Sequence edits in a minibinder against DNA polymerase III subunit epsilon

The starting design was a helical minibinder of 91 residues, modelled with its fifth helix against an acidic pocket of DNA polymerase III subunit epsilon from an Actinomycetes bacterium. All structures and binding effects described here were computed, not measured.

Target sequence: MDSRFANPGDVGHFLHYGGAGGTHELDQDFVVVDVETSGLDPAAGARVIEIAAVRIRPNGELVDSMSTLINPGDGDTGADWIHGITPAMVANAPTFEQVFDEFARVLDNAVFVAHHAKFDEGFVAAEAEIAGVNLAVMPAICTYWLARSSVKGTENFKLGTLATHFGISQVGAHSALDDARVVATMLPKMLASYGSLTYFTSPQPQPRLGQTGKLLTR

Starting binder sequence: MDSRFSDEDWRRLMRLIIAHDDFDDFLARLGRYDGEEARELVALLRRMRDDGDFSDEELRRVARLMRALVGRSPDVADLFRDFYKDVARSA

Predicted complex (target, then binder):
């Protein structure tokens, strides 16, 4: 199964992917999420070790952001000689559960955006399950899909190639926050030539009732 | 108890690396760095691509060479990290 491609109409763990072919439009902020992970597959035990969320208006105005290293629980960051996040770096970092309220606040009532979004979705969903917290169902867009659908003249649709195409500087560290900021900068540029995003359903947070009938939003 | 990044995970990642569409570009960029470890890593990765196969000893040698290079050069560390992210997300 090629889960890397988040085509319009796909439904993931908590994301309803849109972009084209649907009948619903949303007038919501976008939140770009990027993760760094200890391995390739959360089902095989890989964990999130860094997370960033960058919230923008549809016109690109920055509204909010958060970024943090994540303690994966046992200090095992996997192949740190590749991604550069060592056990020492995460030893005193918060767990996903500890940052969840901040993360959920930044995501609230927004469109979830990521480059190859099913990767980020799978890891976020797995961390939420481990932490025993609930994610709202969200509309989503994969910027890999959006770039393939709207950008011409690039040799591929990798983030670095797209950044160069749009004249976005990538000088400095390549943290989850840096990558999320690149996606956030290029998204309004791609939307300007693409037009409106559409969805097959109008996914909105479902109210959750607590023991006393009060609404739970997380 | 298995680690989060097991020998099997490393083997799977290496198969994805040598098969990746951008492997030749990655190898060319790595080849711009001076030093015995960089030259040895380039030669080893090229042979693995050409043969389509590798041993566990060769995998451990790749990891040792990568660790040595990352420890000496932030630019090489960035190169490895960026290519890893591309491979992992497009796998």
């Amino acid at each position: 199964m090629d889960s890397r491609f988040a085509n319009p109409g796909d439904v993931g763990h908590f994301l309803h992917y849109g972009g084209a072919g649907g009948t619903h439009e949303l007038d919501q902020d976008f939140v770009v999420v990027d993760v760094e992970t200890s391995g390739l597959d959360p089902a095989a035990g890989a964990r999130v070790i860094e997370i960033a969320a960058v919230r923008i208006r549809p016109n690109g105005e920055l509204v909010d952001s958060m970024s943090t290293l994540i303690n994966p629980g046992d200090g095992d960051t996997g192949a740190d000689w590749i991604h550069g996040i060592t056990p020492a770096m995460v030893a005193n970092a918060p767990t996903f559960e500890q940052v969840f309220d901040e993360f959920a606040r930044v995501l609230d009532n927004a469109v979830f955006v990521a480059h190859h979004a099913k990767f980020d979705e799978g890891f976020v969903a797995a961390e939420a399950e481990i932490a025993g917290v609930n994610l709202a169902v969200m509309p989503a867009i994969c910027t890999y899909w959006l770039a393939r659908s709207s950008v011409k003249g690039t040799e591929n649709f990798k983030l670095g190639t797209l950044a160069t195409h749009f004249g976005i500087s990538q000088v400095g560290a390549h943290s989850a926050l840096d990558d999320a900021r690149v996606v956030a900068t290029m998204l309004p540029k791609m939307l300007a030539s693409y037009g409106s995003l559409t969805y097959f359903t109008s996914p909105q947070p479902q109210p959750r009732l607590g023991q006393t009938g009060k609404l739970l939003t997380r | 108890m298995d680690s989060r990044f097991s020998d099997e995970d490393w083997r799977r990642l290496m198969r994805l690396i040598i098969a990746h569409d951008d492997f030749d570009d990655f190898l060319a960029r790595l080849g711009r760095y001076d030093g015995e470890e960089a030259r040895e890593l380039v030669a080893l990765l090229r042979r693995m691509r050409d043969d389509g196969d590798f041993s566990d000893e060769e995998l451990r040698r790749v990891a040792r060479l990568m660790r040595a290079l990352v420890g000496r050069s932030p630019d090489v560390a960035d190169l490895f990290r960026d290519f890893y992210k591309d491979v992992a997300r497009s796998a």

Binder Arg81, Lys85 and Arg89 formed salt bridges in the pocket, which was lined by target Asp34, Glu36, Glu50, Asp120 and Asp179. The binder's first and fourth helices covered a hydrophobic patch made of target Leu40, Trp81 and Ile82.

The first variant was R81K+Y84F+S90D. Binder Arg81 had paired with target Glu36 and Glu50, Tyr84 had rested on target Ile82 and His83, and Ser90 had been peripheral. Binding was expected to be about on par with the starting design's, and the edits were dropped. Lys81 lost both salt bridges but kept a hydrogen bond to the backbone of target His174, suggesting that lysine was a passable substitute here.

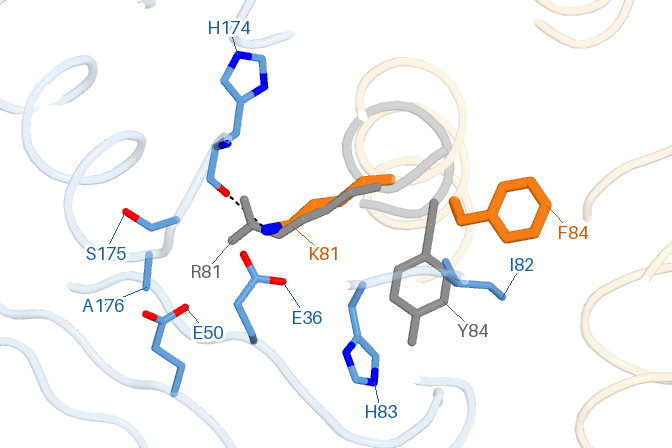
R81K+Y84F near target Glu36, Glu50, Ile82 and His83, with old side chains gray, new ones orange and target residues blue. The close-ups each come from a single predicted structure, whose polar contacts are dashed; the text goes by what most predictions agree on, which may be fewer bonds.

In L13Y+D22T+R67V, the original residues had touched target Leu40, Lys158 and Trp81, respectively. With these edits, predicted affinity fell. All three contacts persisted, but binder Thr22 could not form the aspartate's salt bridge to the lysine, one possible cause of the decline.

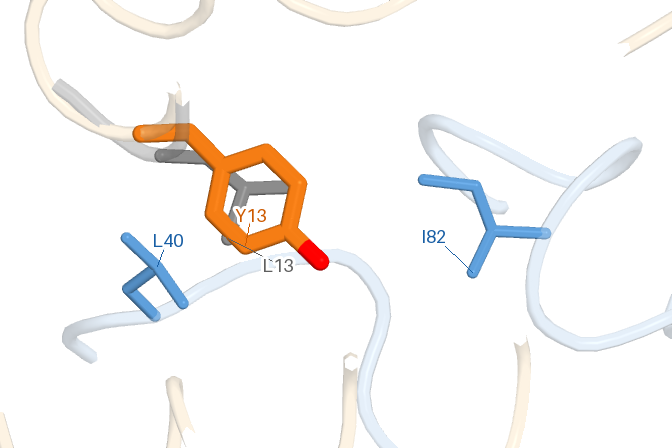
L13Y beside target Leu40 and Ile82.

D9E+D21E+A88Q changed two binder aspartates without stable contacts and an alanine lying against target Phe119. The combination was predicted to favor binding and was carried forward. Binder Gln88 hydrogen-bonded to target Thr37 and the Gly39 backbone, Glu9 bonded to the backbone of target Leu40, and Glu21 paired with target Arg4. Longer side chains apparently brought new partners within reach, though no single edit could be credited.

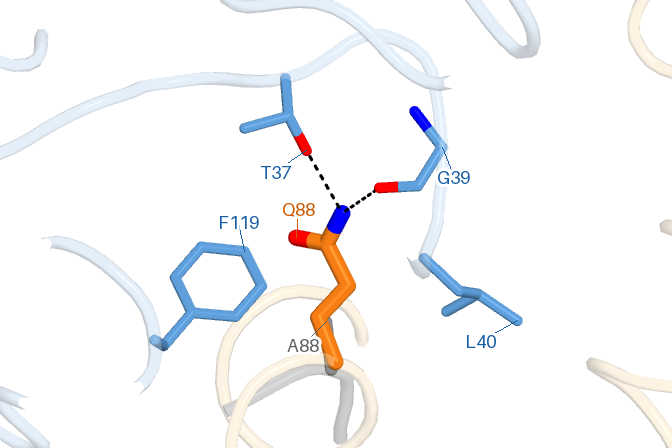
A88Q among target Thr37, Gly39, Leu40 and Phe119.

R60H+R67K+R72K replaced three fourth-helix arginines, of which only Arg67 had a steady partner, target Trp81. Modelled binding stayed about level with the best design so far, and the edits were not kept. Binder Lys67 still lay on the tryptophan, probably because either long side chain could cover the ring.

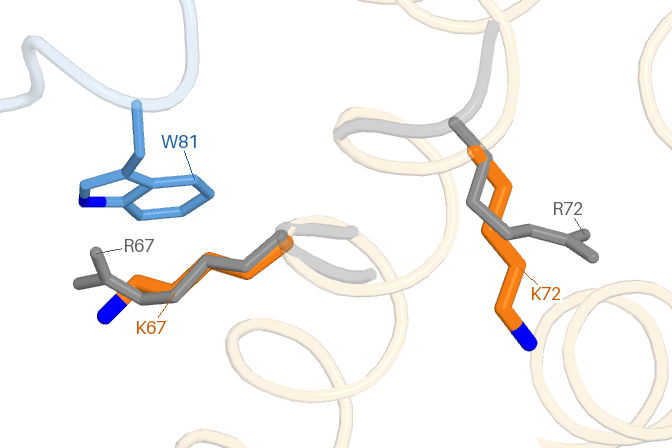
R67K+R72K with target Trp81.

Before R4Q+V70L+S90A, binder Arg4 had bonded through its backbone to target Asp76, Val70 had grazed target Trp81, and Ser90 had touched target Arg4. Afterwards, computed affinity was about the same, and the variant was set aside. The backbone bond, which needs no particular side chain, survived. Binder Leu70 reached target Trp81 and Ile82 without evident net benefit.

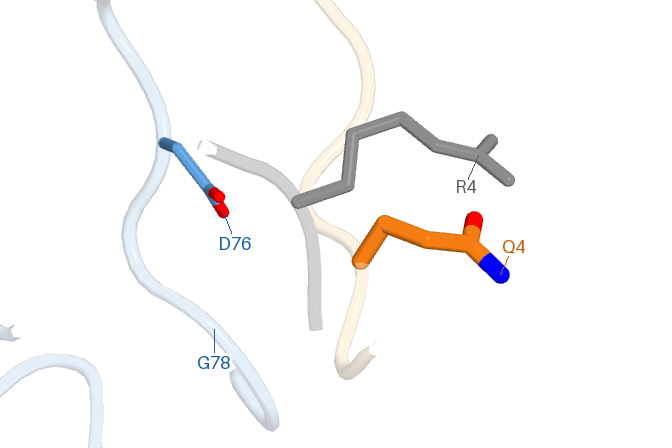
R4Q beside target Asp76 and Gly78.

E9S+W10S+D22Y altered residues then touching the target's Leu40 backbone, Trp81 and Lys158, respectively. The predicted outcome was a gain of affinity, and this became the best design so far. Neither serine held a contact, but binder Leu13, Met14 and Ile17 now met target Trp81, and Tyr22 spread across target Asn156 and Lys158. Removing the bulky binder tryptophan may have let the first helix settle, or the tyrosine's broad ring may have helped.

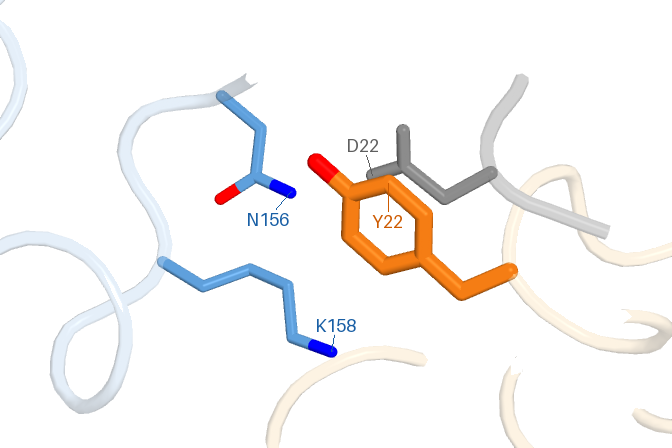
D22Y beside target Asn156 and Lys158.

Next came D78V+K85R+A91V. Binder Asp78 had contacted target Ala173 and His174, Lys85 had paired with target Asp34, Glu36 and Asp179, and Ala91 had brushed target Leu40. Binding was expected to be stronger than in the best design so far, and all three edits were adopted. Val78 kept both neighbours despite losing a hydrogen bond, while Arg85 bridged the two target aspartates. Less negative charge near an acidic pocket and arginine's broad guanidinium group were both plausible contributors.

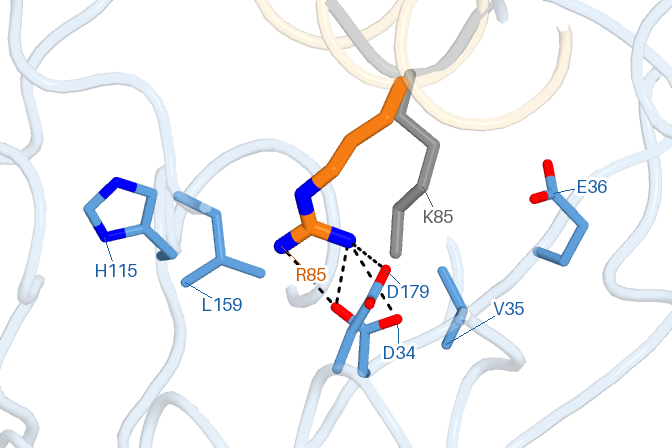
K85R among target Asp34, Glu36 and Asp179.

In E21I+R81H+F83Y, binder Glu21 had paired with target Arg4, Arg81 with target Glu36 and Glu50, and Phe83 had skimmed target Ile82. Predicted affinity fell. His81 hydrogen-bonded to target Glu36, but the salt bridges at binder positions 21 and 81 vanished, which probably accounted for the loss.

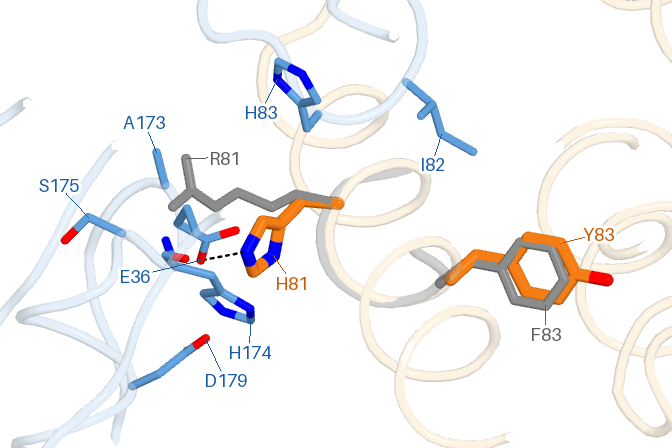
R81H+F83Y near target Glu36, Ile82 and His174.

S3V+M14S+Q88R replaced a serine on target Asp74, a methionine on target Trp81, and the glutamine bonded to target Thr37 and Gly39. The set was predicted to be strongly unfavorable for binding. Binder Arg88 gained a salt bridge to target Glu36 but gave up the glutamine's hydrogen bonds, Ser14 offered the tryptophan less hydrophobic surface, and Val3 lost contact. Extra positive charge apparently could not compensate.

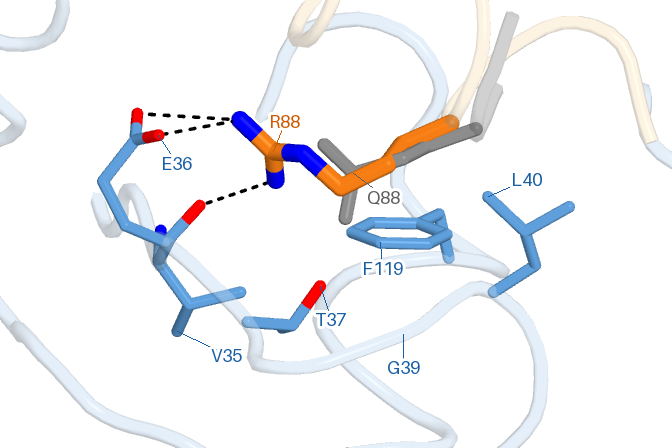
Q88R near target Glu36, Thr37, Gly39 and Phe119.

F5E+V78T+R85L changed residues that had engaged target Asp76 and Gly78, Ala173 and His174, and Asp34 and Asp179, respectively. Modelled binding dropped sharply. Binder Glu5 disengaged, Thr78 kept only the histidine, and Leu85 scarcely reached the acids. Leaving those carboxylates without their positive partner was a likely cost.

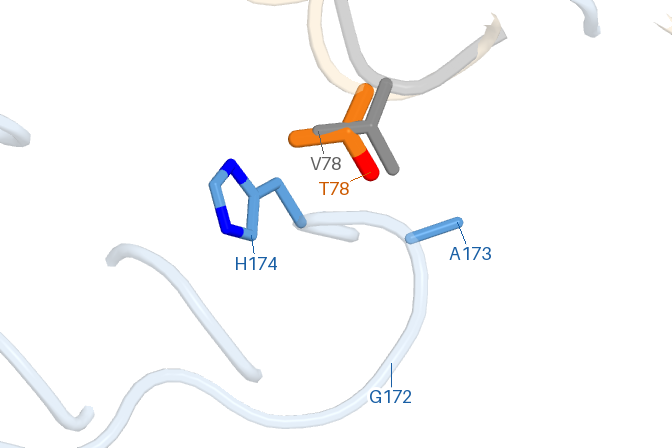
V78T beside target Gly172, Ala173 and His174.

F5H+I17V+Y84I edited the same phenylalanine, an isoleucine on target Trp81, and binder Tyr84, which by now lay against target Glu36, Ile82 and His83 and bonded to the backbones of target Thr37 and Gly39. Computed affinity was much lower afterwards. Ile84, lacking both ring and hydroxyl, retained only target Ile82. His5 and Val17 largely lost contact too, so the damage may have been shared.

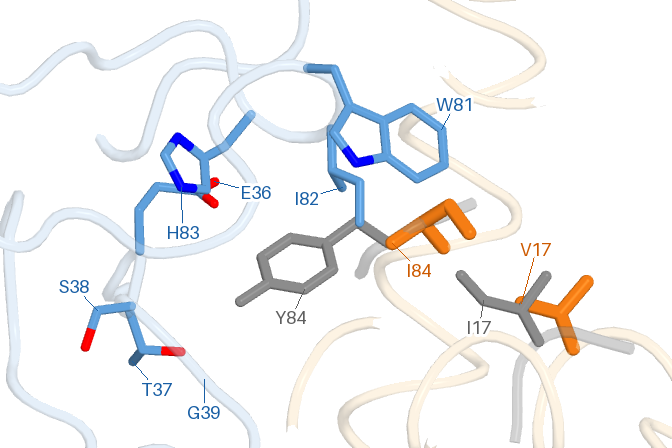
Y84I+I17V near target Thr37, Gly39, Trp81 and Ile82.

In F5Y+M14I+D86P, binder Phe5 had touched target Asp76 and Gly78, Met14 had covered target Trp81, and Asp86 had paired with target Lys158. The prediction was a large loss of affinity. That salt bridge disappeared, and binder Leu13 and Ile17 left the tryptophan. Proline, which lacks a backbone amide hydrogen, probably also strained the fifth helix.

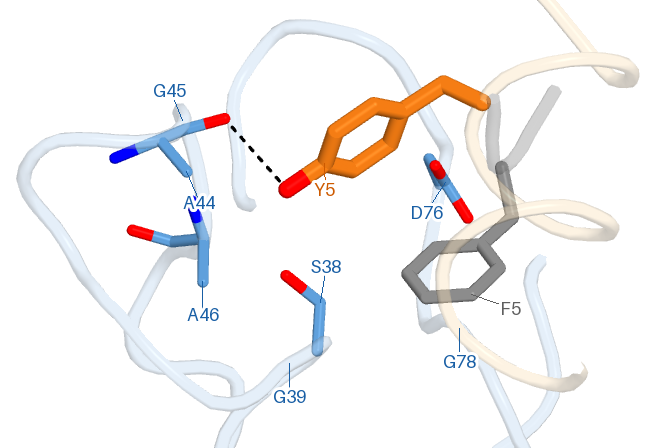
F5Y near target Gly45, Asp76 and Gly78.

R12Y+V78I+Y84P replaced an arginine on target Leu40, a valine on target Ala173 and His174, and the tyrosine bonded to target Thr37 and Gly39. Binding was expected to be far weaker than in the best design so far. The binder shifted on the target, and the tyrosine's hydrogen bonds were lost. Another proline within the main contact helix was the likeliest cause, although it was not tested alone.

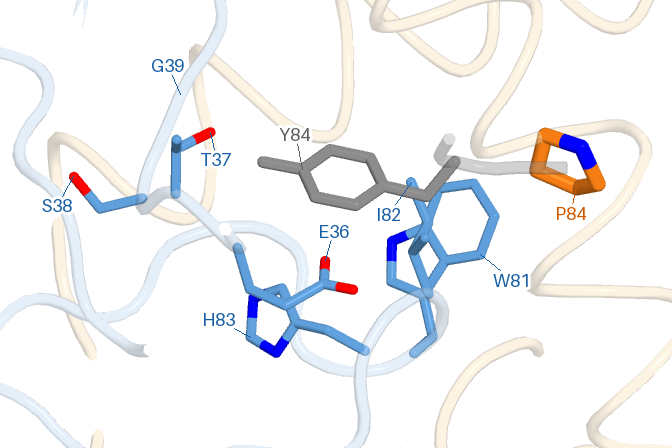
Y84P near target Thr37, Gly39, Trp81 and Ile82.

In R12Q+R81W+V91M, binder Arg12 and, faintly, Val91 had touched target Leu40, while Arg81 had bridged target Glu36 and Glu50. Predicted affinity fell. Gln12 withdrew from the leucine as Met91 moved onto it. Trp81 fitted against the pocket and hydrogen-bonded to target Asp179, but bulk seemed not to replace charge pairing.

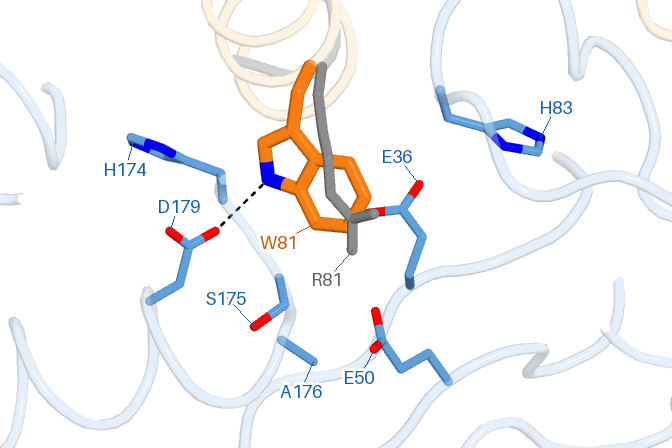
R81W among target Glu36, Glu50, His174 and Asp179.

Y22H+M66L+R81N changed the tyrosine on target Asn156 and Lys158, the methionine on target Trp81 and Ile82, and the same pocket arginine. It was computed to be highly unfavorable for binding. Binder His22 lost the lysine, Leu66 lost the isoleucine, and Asn81 retained only target His174. Shorter side chains probably thinned several parts of the interface at once.

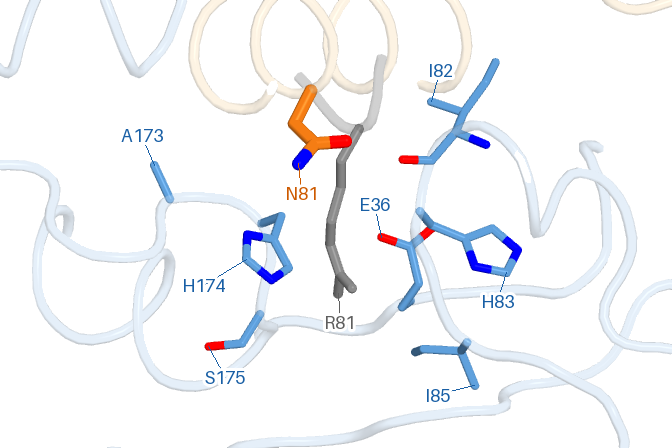
R81N near target Glu36, His83 and His174.

S3P+I17F+Y84S altered residues on target Asp74 and Trp81, together with the tyrosine reaching target Thr37 and Gly39. Modelled binding dropped. Binder Pro3 made no stable contact, Phe17 moved to target Ile82, and Ser84 appeared too short to place its hydroxyl where the tyrosine's had been.

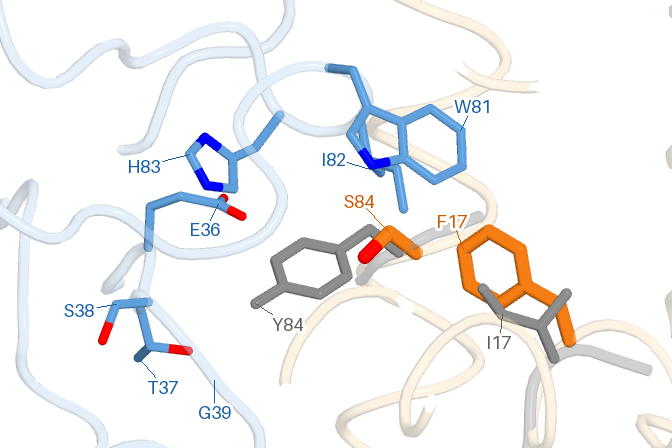
Y84S+I17F near target Thr37, Gly39, Trp81 and Ile82.

Before R81K+F83V+R85V, both binder arginines had paired with pocket acids, and Phe83 had grazed target Ile82. After the edits, predicted affinity was lower. Val83 rested on that isoleucine and Lys81 still paired with target Glu36, but these positions lost their salt bridges to target Glu50, Asp34 and Asp179. Because R81K had been tolerated earlier, albeit in another background, R85V was the stronger suspect.

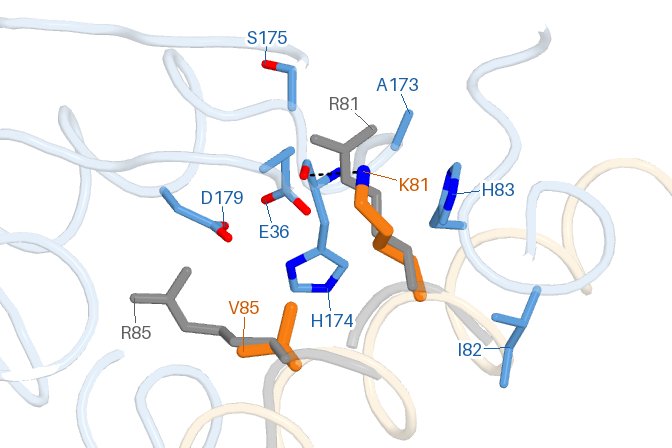
R81K+R85V near target Glu36, His174 and Asp179.

In M14E+D82E+R89V, binder Met14 had covered target Trp81, Asp82 had hydrogen-bonded to target His174, and Arg89 had paired with target Asp34 and Asp120. A large loss of affinity was predicted. The binder changed position, Glu82 left the histidine, and Val89 touched only target His116. The missing salt bridges and a new charge against the hydrophobic patch may both have contributed.

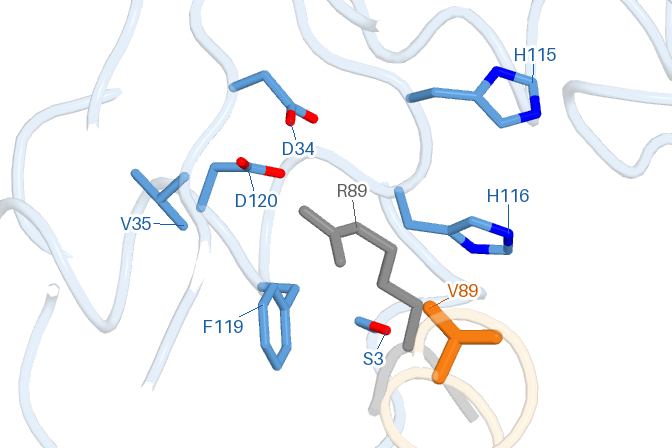
R89V among target Asp34, His116, Phe119 and Asp120.

The best design overall was the seventh variant, carrying D9S+W10S+D21E+D22Y+D78V+K85R+A88Q+A91V relative to the start. It was predicted to bind far better than the starting design, and its interface was modelled with confidence.

Final binder sequence: MDSRFSDESSRRLMRLIIAHEYFDDFLARLGRYDGEEARELVALLRRMRDDGDFSDEELRRVARLMRALVGRSPDVAVLFRDFYRDVQRSV

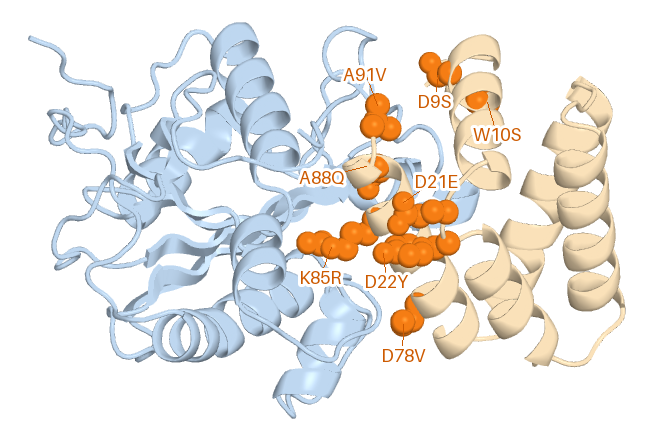
The final complex, with the target pale blue, the binder pale orange and side chains that differ from the start as orange spheres.

Although edits were always tested in groups, the predictions favored an unbroken fifth helix presenting long, positive side chains to the acidic pocket, with arginine at binder positions 81, 85 and 89. Beside these, they favored binder Tyr84 and Gln88 for hydrogen bonds to target Thr37 and Gly39, though phenylalanine at 84 was tolerated before those bonds formed. Hydrophobic side chains at binder positions 13, 14, 17 and 66 covered target Leu40, Trp81 and Ile82, while binder Phe5, Tyr22 and Val78 met surrounding loops. The predictions disfavored variants that put proline in the fifth helix, neutralized a pocket arginine, placed a nonaromatic residue at 84, or made position 14 polar.